# Fitting a Minibinder to a Patch of Leucines and Glutamates

How do you cover a surface that is greasy and charged at once? Exposed leucines invite burial, while the glutamates beside them resist losing their water. That is the problem at this helix-and-loop site on a TNase-like domain-containing protein from Actinomycetes.

The target sequence: MYDVVGVIDGDTIAVRIDGKREKIRIIGLDTPETRKPNTPVQCFGKEASSHMQSLVQSKQVQLAADSSQGDRDKYGRLLRHVFVGGTTNVALAQIEGGYGREETYDGPYEHRLEYLAAQNQAKNAHRGTWGPPCNGFHQDDAGSSAAASTSAAPAPSTPVAPAAPSSPAGAGSTGGACAIKGNINSKGAKIAHAPGSATYDKTVITPSKGERMFCSAAEAIAAGWRMAND

The starting design, a helical minibinder of 77 residues: SEFERVAREFLAAIERFKREIDRLEGDTREKREFELTYRLLLRAYEEAIAAGPSSLTAVKRMLAGLKIIIEEVIEAQ

In silico complex, binder last:
């Protein structure tokens, strides 16, 4: 059991371990950013941080390492699963309420399937970030501003993309916006995701990796991508 | 009982997941990650059986998540 000494944002807490303050980055959980340097506050970020406070503030937590993950991330934060009262998984609670999304960063981890199910349930119920005004998981604060850029549908920031089957999907148009995400998975496979697919929100486009946006399924196919079947 | 029926469904889904993984060509990182997930699920099944009916909610949740992952494996084929 460890004392919680701070909530840094919705997916990161500080605890006391052997008299020292340690930052815990919670495995499998990504919440909208509130305190990242040079990053705008994202829609629902304050709400996600407040909800984490309600779960853990002034309480003791159990920490569990995961042998599938490293001990610390590149910023020196401990990578842990976090539990309150022996049974309350705080990442699951955040995802169930729509305060965050599942994020697979460096391969499968314990509880991942529970988080995926909870995320789908929260999305289908339009809870938290999945309902108004955010209507999805965003990189920028998109609260109530309807006059914001007409760029792609709301998409989560995640470096991990699932592999997708080959599909002779219909030549669906995305309504004039260039919203088709051309992902390159860990196998180097070029898999394109249309808005509304199960994996679309998890897909993050990193141009330096050769990933790009497309204005239609036909454009993606012509460039060497195959459409995901979800 | 409901727990027994749900646990059998969970095991059957785990077995289906393994069959779908085995249809993936090559020894890729993606296939190895699916195989790690399969081993984690077998351990979760064993823990659920040992815990009995008190684990029903957790087993239902894992089963729902497993259906999602099976679709990901099929997409990878």
């Amino acid at each position: 059991m460890y004392d919680v000494v701070g909530v840094i944002d919705g997916d990161t807490i500080a605890v006391r371990i052997d008299g020292k303050r340690e930052k815990i980055r919670i495995i499998g959980l990504d919440t909208p950013e509130t305190r990242k340097p040079n990053t705008p506050v994202q829609c629902f970020g304050k709400e996600a941080s407040s909800h984490m406070q309600s779960l853990v503030q002034s309480k003791q937590v159990q920490l569990a390492a995961d042998s599938s993950q490293g001990d610390r991330d590149k910023y020196g934060r401990l990578l842990r699963h976090v539990f309150v009262g022996g049974t309350t998984n705080v990442a699951l609670a955040q995802i169930e309420g729509g305060y965050g999304r599942e994020e697979t960063y460096d391969g499968p981890y314990e509880h991942r399937l529970e988080y995926l199910a909870a995320q789908n349930q929260a999305k289908n119920a339009h809870r938290g970030t999945w309902g108004p005004p955010c209507n999805g998981f965003h990189q920028d604060d998109a609260g109530s501003s309807a006059a914001a850029s007409t760029s792609a549908a709301p998409a989560p920031s995640t470096p991990v993309a699932p592999a997708a089957p080959s599909s002779p999907a219909g030549a669906g148009s995305t309504g004039g916006a260039c919203a088709i995400k051309g992902n390159i998975n860990s196998k180097g496979a070029k898999i394109a995701h249309a808005p509304g697919s199960a994996t679309y929100d998890k897909t993050v486009i990193t141009p330096s990796k050769g990933e790009r946006m497309f204005c239609s399924a036909a454009e993606a196919i012509a460039a060497g991508w195959r459409m995901a079947n979800d | 009982s409901e727990f027994e029926r749900v646990a059998r469904e969970f095991l059957a889904a785990i077995e289906r997941f393994k069959r779908e993984i085995d249809r993936l060509e090559g020894d890729t990182r993606e296939k190895r990650e699916f195989e790690l997930t399969y081993r984690l699920l077998l351990r979760a099944y064993e823990e659920a059986i040992a815990a009995g009916p008190s684990s029903l909610t957790a087993v239902k949740r894992m089963l729902a998540g497993l259906k999602i992952i099976i679709e990901e494996v099929i997409e990878a084929q």

Nothing here is measured: the structures are predicted, and each outcome comes from comparing computed interfaces. Every round mutates the best design so far, which we call the parent.

## 1. Met62Tyr and Leu66Gln

Is the variant with Met62Tyr and Leu66Gln a weaker or stronger partner for the target? Far weaker, the prediction says, so the parent stays.

On the binder's third helix, Met62 rests against target Glu114 and Leu66 against target Leu113. After the mutations, the binder cannot be placed reliably. A bulky ring may crowd the interface, or a polar amide may make a poor neighbour for leucine, but this round cannot separate the two.

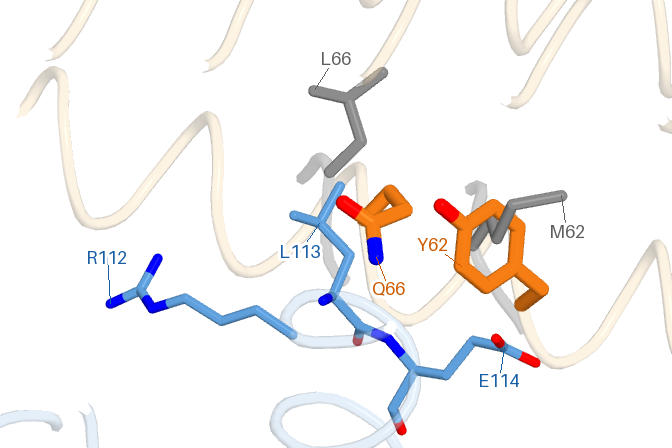
Met62Tyr and Leu66Gln are overlaid on the parent's pose, with old side chains gray, new ones orange, and target Arg112, Leu113 and Glu114 blue. Dashes in these pictures mark polar contacts in a single prediction; the discussion ignores those that don't recur across predictions.

## 2. Ala58Ser

What happens to binding in the Ala58Ser variant? It is predicted to go up, and this becomes the parent.

Ala58, on the binder's third helix, only grazes target Glu114. Serine adds a hydroxyl that hydrogen-bonds to that glutamate, and the binder settles into an adjusted position. Giving a carboxylate a partner with so little added bulk plausibly explains the gain.

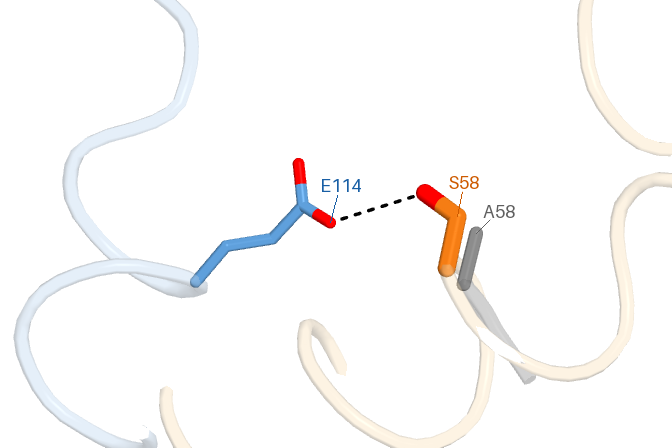
Ala58Ser is shown beside target Glu114.

## 3. Arg61Tyr and Ile69Leu

True or false: Arg61Tyr with Ile69Leu weakens the binder. True, its modelled binding is much weaker, and neither mutation is kept.

Both sit on the binder's third helix. Arg61 lies against target Leu92 and Glu114 and forms salt bridges with Glu96 and Glu114, while binder Ile69 touches target Leu113 and Leu116. The variant finds no dependable placement. Losing the positive charge is a natural suspect, though the reshaped side chain at 69 may contribute.

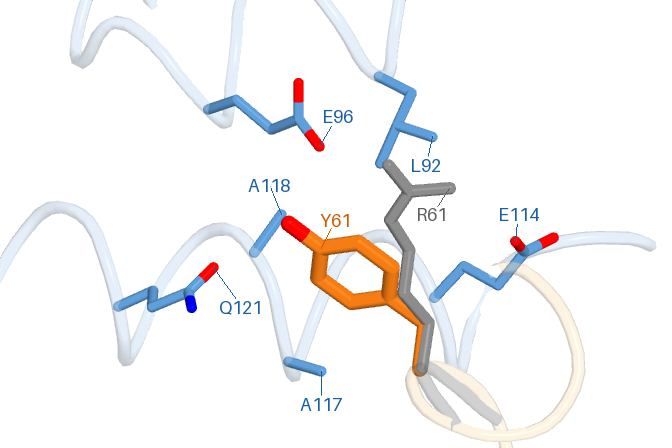
Arg61Tyr is overlaid on the parent's pose, near target residues including Leu92, Glu96 and Glu114.

## 4. Leu36Arg

Does Leu36Arg make a weaker or stronger partner? Weaker, by the computed comparison, so leucine stays.

Leu36, on the binder's second helix, leans on Pro108 in a target loop. Arginine keeps that contact but gains no salt bridge. A proline ring offers a charge nothing to pair with, so a hydrophobic neighbour probably suits it better.

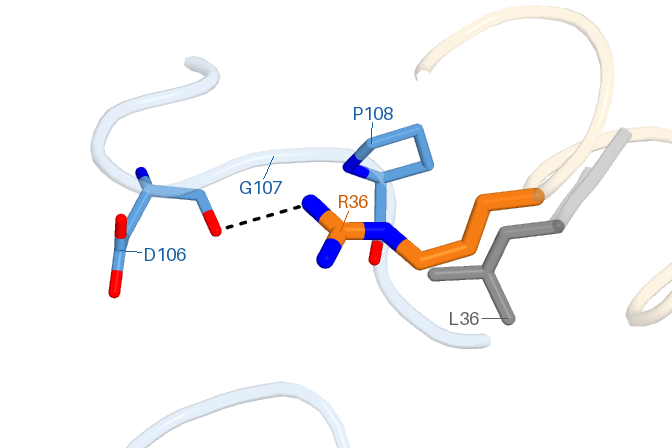
Leu36Arg appears with target Asp106, Gly107 and Pro108.

## 5. Glu47Met and Arg61Lys

What happens to binding with Glu47Met and Arg61Lys? It is expected to fall sharply, and the parent stands.

Methionine removes a like-charge clash between the binder's second helix and target Glu110, but makes no lasting contact. Lysine keeps the charge at binder position 61, yet the contacts with target Leu92, Glu96 and Glu114 vanish. The binder docks differently, with Lys61 just brushing target Ala222. Arginine's broad, forked head may matter beyond its charge, although the paired mutation leaves that uncertain.

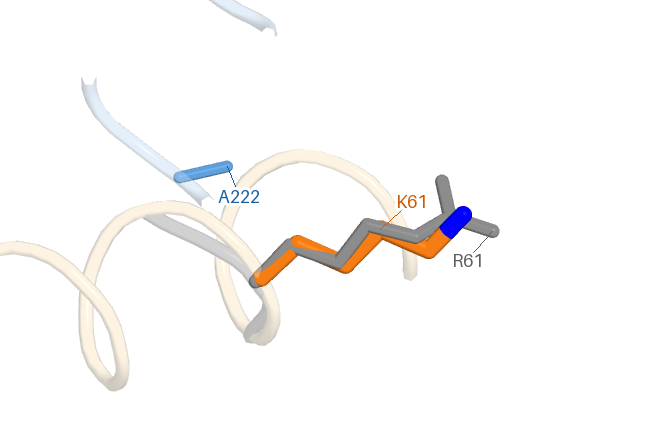
Arg61Lys is shown near target Ala222, with the parent overlaid on the new pose.

## 6. Ile69Val

True or false: Ile69Val loosens the binder's hold. False, the predicted hold is stronger, and valine is carried forward.

Ile69, on the binder's third helix, reaches target Leu113 and Leu116. Valine, one carbon smaller, retains only Leu113. The contacts do not explain why less should be better here; perhaps the shorter side chain lets the helix seat more comfortably.

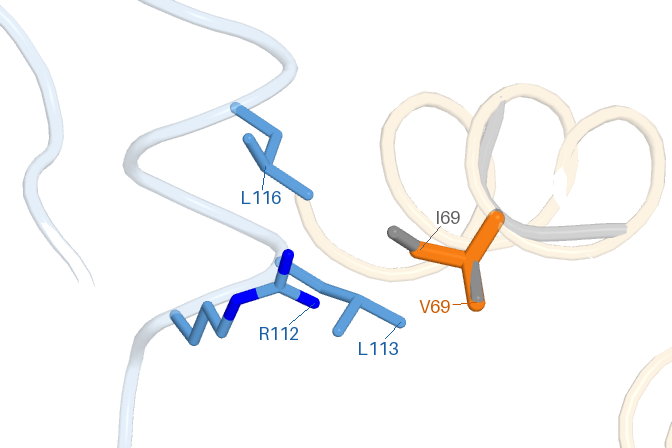
Ile69Val faces target Arg112, Leu113 and Leu116, with the parent overlaid on the new pose.

## 7. Arg61Asp

Is the Arg61Asp variant a weaker or stronger partner? Far weaker in the model, and it is set aside.

This time binder Arg61 changes alone. A long cation that touches target Leu92 and pairs with Glu96 and Glu114 gives way to a short anion, and no trustworthy complex emerges. Presumably attraction turns into repulsion, and aspartate also lacks the reach to cover the leucine.

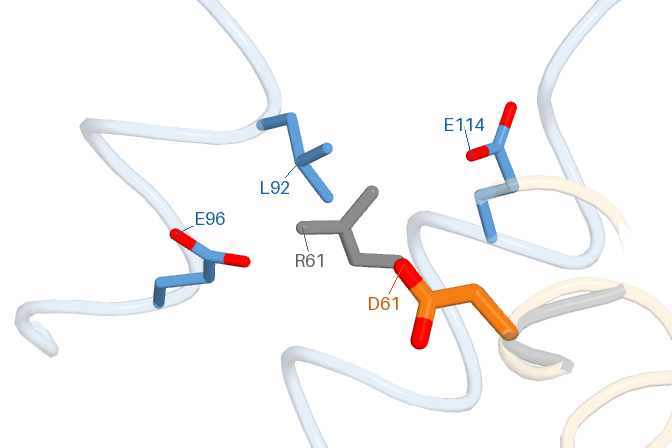
Arg61Asp is overlaid on the parent's pose beside target Leu92, Glu96 and Glu114.

## 8. Ala48Ile and Leu66Val

Where does binding go with Ala48Ile and Leu66Val? Steeply down, according to the prediction, so we keep the parent.

Position 48, on the binder's second helix, has no stable target contact before or after. Binder Val66 still meets target Leu113, as leucine does. But the binder moves: its Ile68 picks up target Ala117, while its Ser58 and Arg61 lose their polar links to target Glu114. Either mutation could cause the movement, and those broken links may be the real cost.

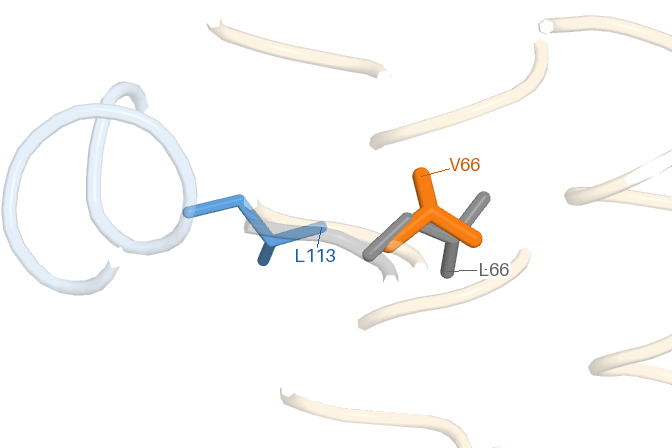
Leu66Val sits by target Leu113, with the parent overlaid on the new pose.

## 9. Leu36Ile

True or false: Leu36Ile makes a weaker binder. False; computed binding hardly changes, and the parent keeps Leu36.

The binder repositions, but isoleucine covers target Pro108 as leucine does. Set beside the arginine result, this suggests that nonpolar character matters more here than where the side chain branches.

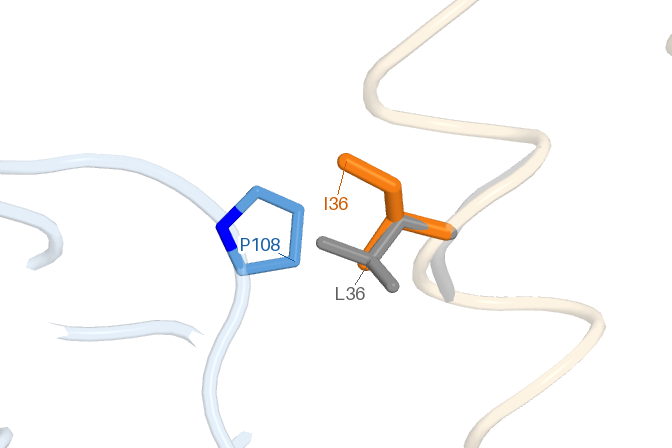
Leu36Ile is drawn with target Pro108, the parent overlaid on the new pose.

## 10. Ser58Asn

Is Ser58Asn a weaker or stronger partner for the target? Much weaker, as modelled, so serine remains.

Asparagine can donate hydrogen bonds too, yet here it only skims target Glu114, and serine's bond is gone. As the binder shifts, its Arg61 also loses the salt bridge to that glutamate. A bridge gained between binder Arg29 and target Asp106 does not compensate. The amide seems too large for the geometry that a hydroxyl satisfies.

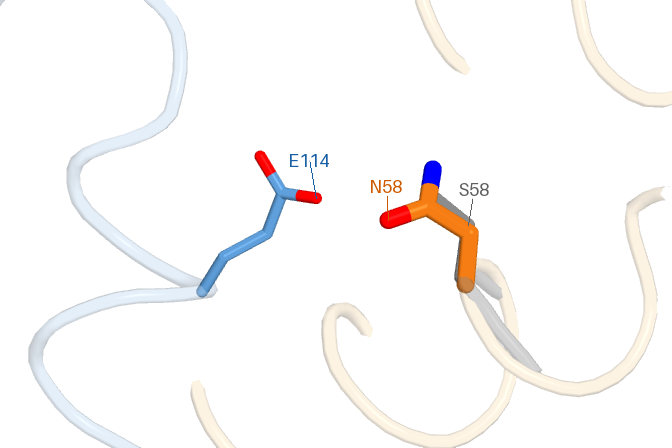
Ser58Asn appears beside target Glu114, with the parent overlaid on the new pose.

## 11. Leu41Ala and Glu47Arg

What happens to binding with Leu41Ala and Glu47Arg? It is expected to rise, and both mutations enter the parent.

On the binder's second helix, Arg47 turns the like-charge encounter with target Glu110 into a salt bridge. Ala41 largely withdraws from target Leu113, which now meets binder Phe10 and Met62 and loses binder Val69. Charge pairing and repacking are both reasonable sources of the gain, and this round cannot divide the credit.

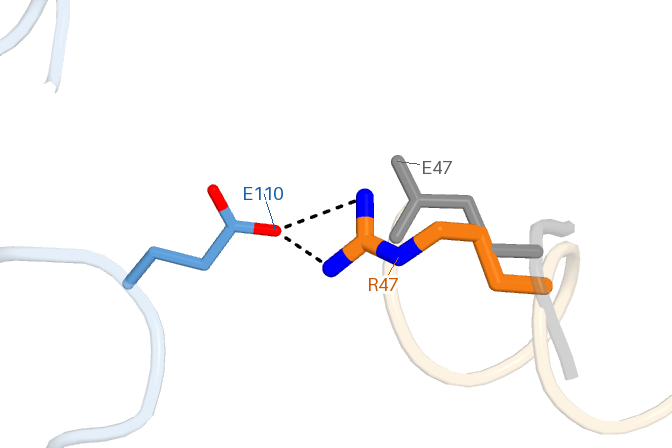
Glu47Arg is shown with target Glu110.

## 12. Glu33Met

True or false: Glu33Met weakens binding. False; the predicted strength stays about level, and the mutation is not adopted.

On the binder's second helix, either side chain lies against target Pro108. In the variant, binder Thr37 also reaches that proline, and binder Arg29 hydrogen-bonds to the backbone of target Asp106. Added contacts, then, need not add up to a better design.

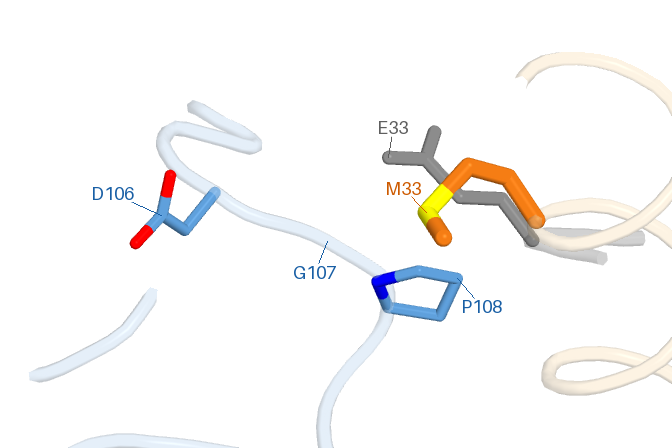
Glu33Met lies near target Asp106, Gly107 and Pro108.

## 13. Glu15Arg

Is the Glu15Arg variant a weaker or stronger partner? Neither, the calculation suggests, and the parent is unchanged.

Position 15 is on the binder's first helix, where neither residue keeps contact with the target. Reversing a charge probably does little when no partner lies within reach.

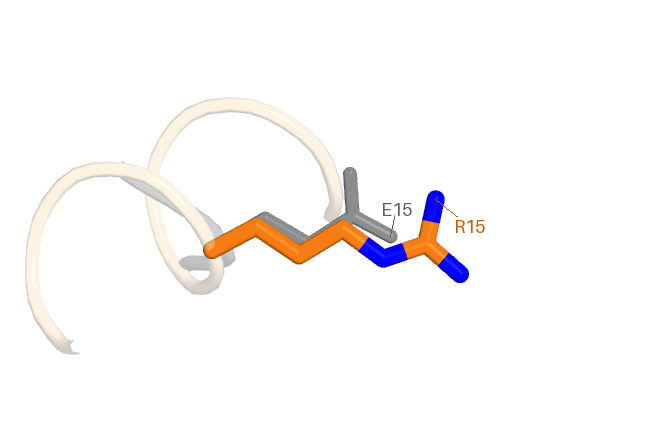
Glu15Arg is shown with no target residue near enough to draw.

## 14. Glu33Tyr

What does Glu33Tyr do to binding? In the prediction it stays put, so Glu33 stays too.

Where glutamate touches target Pro108, the tyrosine spreads across target Thr104, Gly107 and Pro108 and hydrogen-bonds to Arg112. The binder also adjusts its position. The richer contacts look attractive, but they leave the flat result unexplained.

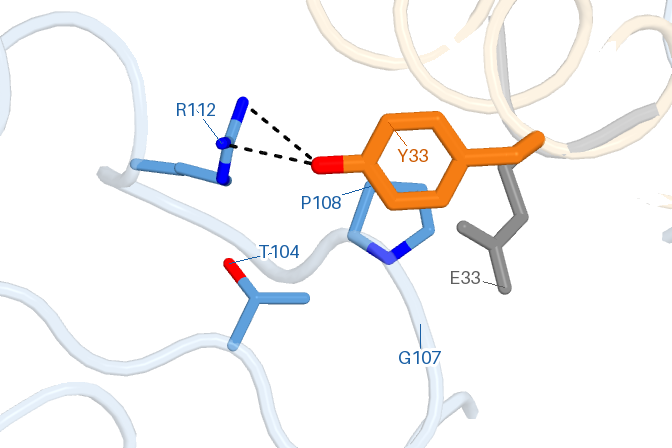
Glu33Tyr is drawn among target Thr104, Gly107, Pro108 and Arg112, with the parent overlaid on the new pose.

## 15. Ile74Val

True or false: Ile74Val makes the binder a weaker partner. False; modelled binding barely moves, and isoleucine is retained.

This is the same trimming as at binder position 69, farther along the third helix. Here, however, neither side chain engages the target, so the missing carbon presumably goes unnoticed at the interface.

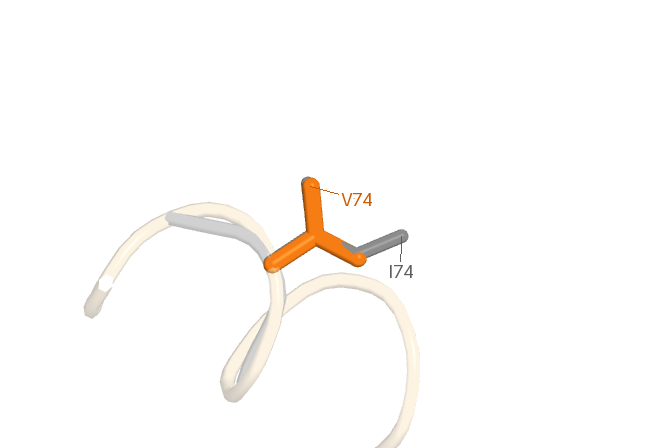
Ile74Val is shown with the parent overlaid on the new pose and no target residue close enough to draw.

## 16. Glu33Asp

Is Glu33Asp a weaker or stronger partner? Apparently neither, as computed, and we stay with the parent.

Aspartate shortens the binder's side chain while keeping its charge and its contact with target Pro108. With methionine and tyrosine also tolerated, this position seems to care little about size or charge.

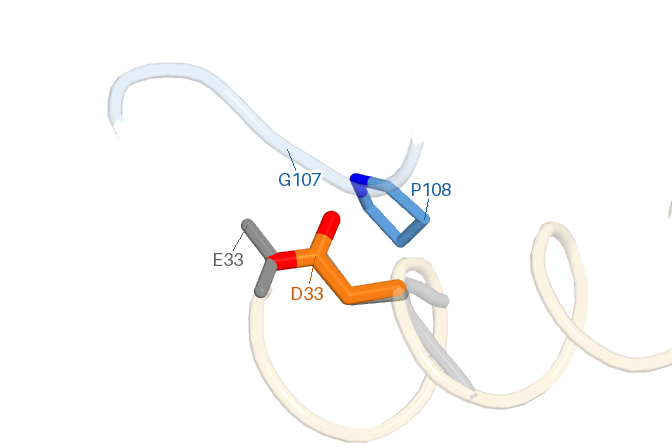
Glu33Asp sits beside target Gly107 and Pro108.

## 17. Ala41Met

What happens to binding in the Ala41Met variant? It is predicted to drop, so alanine is kept.

Methionine presses against target Leu113, which alanine scarcely reaches. Binder Thr37 and Val69 join it there, while binder Phe10 and Met62 lose that leucine. This resembles the earlier arrangement with binder Leu41, suggesting that a small residue at 41 leaves room for a better overall fit.

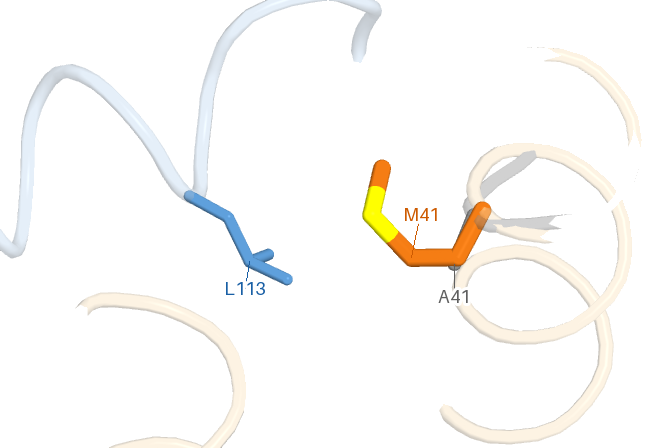
Ala41Met faces target Leu113, with the parent overlaid on the new pose.

## 18. Leu36Met and Met62Phe

True or false: Leu36Met with Met62Phe weakens the binder. False; expected binding is about the same, and neither is carried forward.

Binder Met36 still covers target Pro108, and binder Phe62 still spans target Leu113 and Glu114. Around Leu113, binder Thr37 and Val69 replace Phe10, while binder Leu40 reaches target Glu110. These hydrophobic swaps seem to trade one adequate packing for another, though opposing effects could be cancelling.

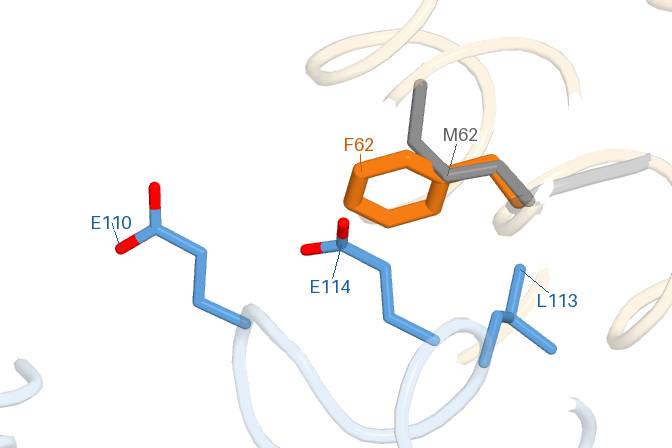
Met62Phe is shown with target Glu110, Leu113 and Glu114, the parent overlaid on the new pose.

## What does this target want from a binder?

The best design is the parent from round 11, carrying Leu41Ala, Glu47Arg, Ala58Ser and Ile69Val. Its interface is modelled with confidence, and it is predicted to bind far better than the starting design.

Its sequence: SEFERVAREFLAAIERFKREIDRLEGDTREKREFELTYRLALRAYERAIAAGPSSLTSVKRMLAGLKIVIEEVIEAQ

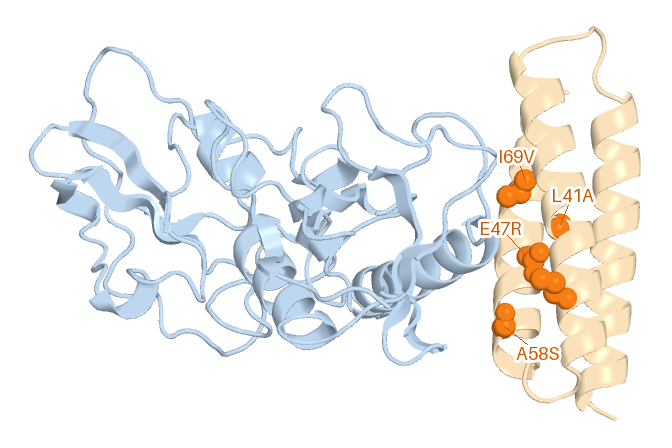
The whole final complex shows the target in pale blue, the binder in pale orange, and side chains that differ from the start as orange spheres.

First, the predictions favor well-fitted partners for the target's glutamates. Binder position 61 calls for arginine, bridging target Glu96 and Glu114 while lying against Leu92. Binder position 58 calls for a small hydrogen-bond donor, serine, facing target Glu114. Arginine at binder position 47 complements target Glu110, although its benefit is seen only together with Leu41Ala.

Second, they favor hydrophobic cover without crowding. Binder Phe10, Met62 and Leu66 surround target Leu113, with the smaller options, alanine at 41 and valine at 69, preferred nearby. Binder Leu36 and Leu40 cover target Pro108, and binder Ile68 meets target Leu116 and Asn120, though positions 10, 40 and 68 are never varied. Binder positions 15, 33 and 74 tolerate every replacement tried.

What should you avoid? The predictions argue against an acid at binder position 61, and more tentatively against any replacement of that arginine. They also disfavor asparagine at 58, arginine at 36 and methionine at 41, and they counsel caution at Leu66, where both paired changes fare badly. Whatever you mutate, look beyond the new side chain and ask whether the polar links to target Glu114 survive.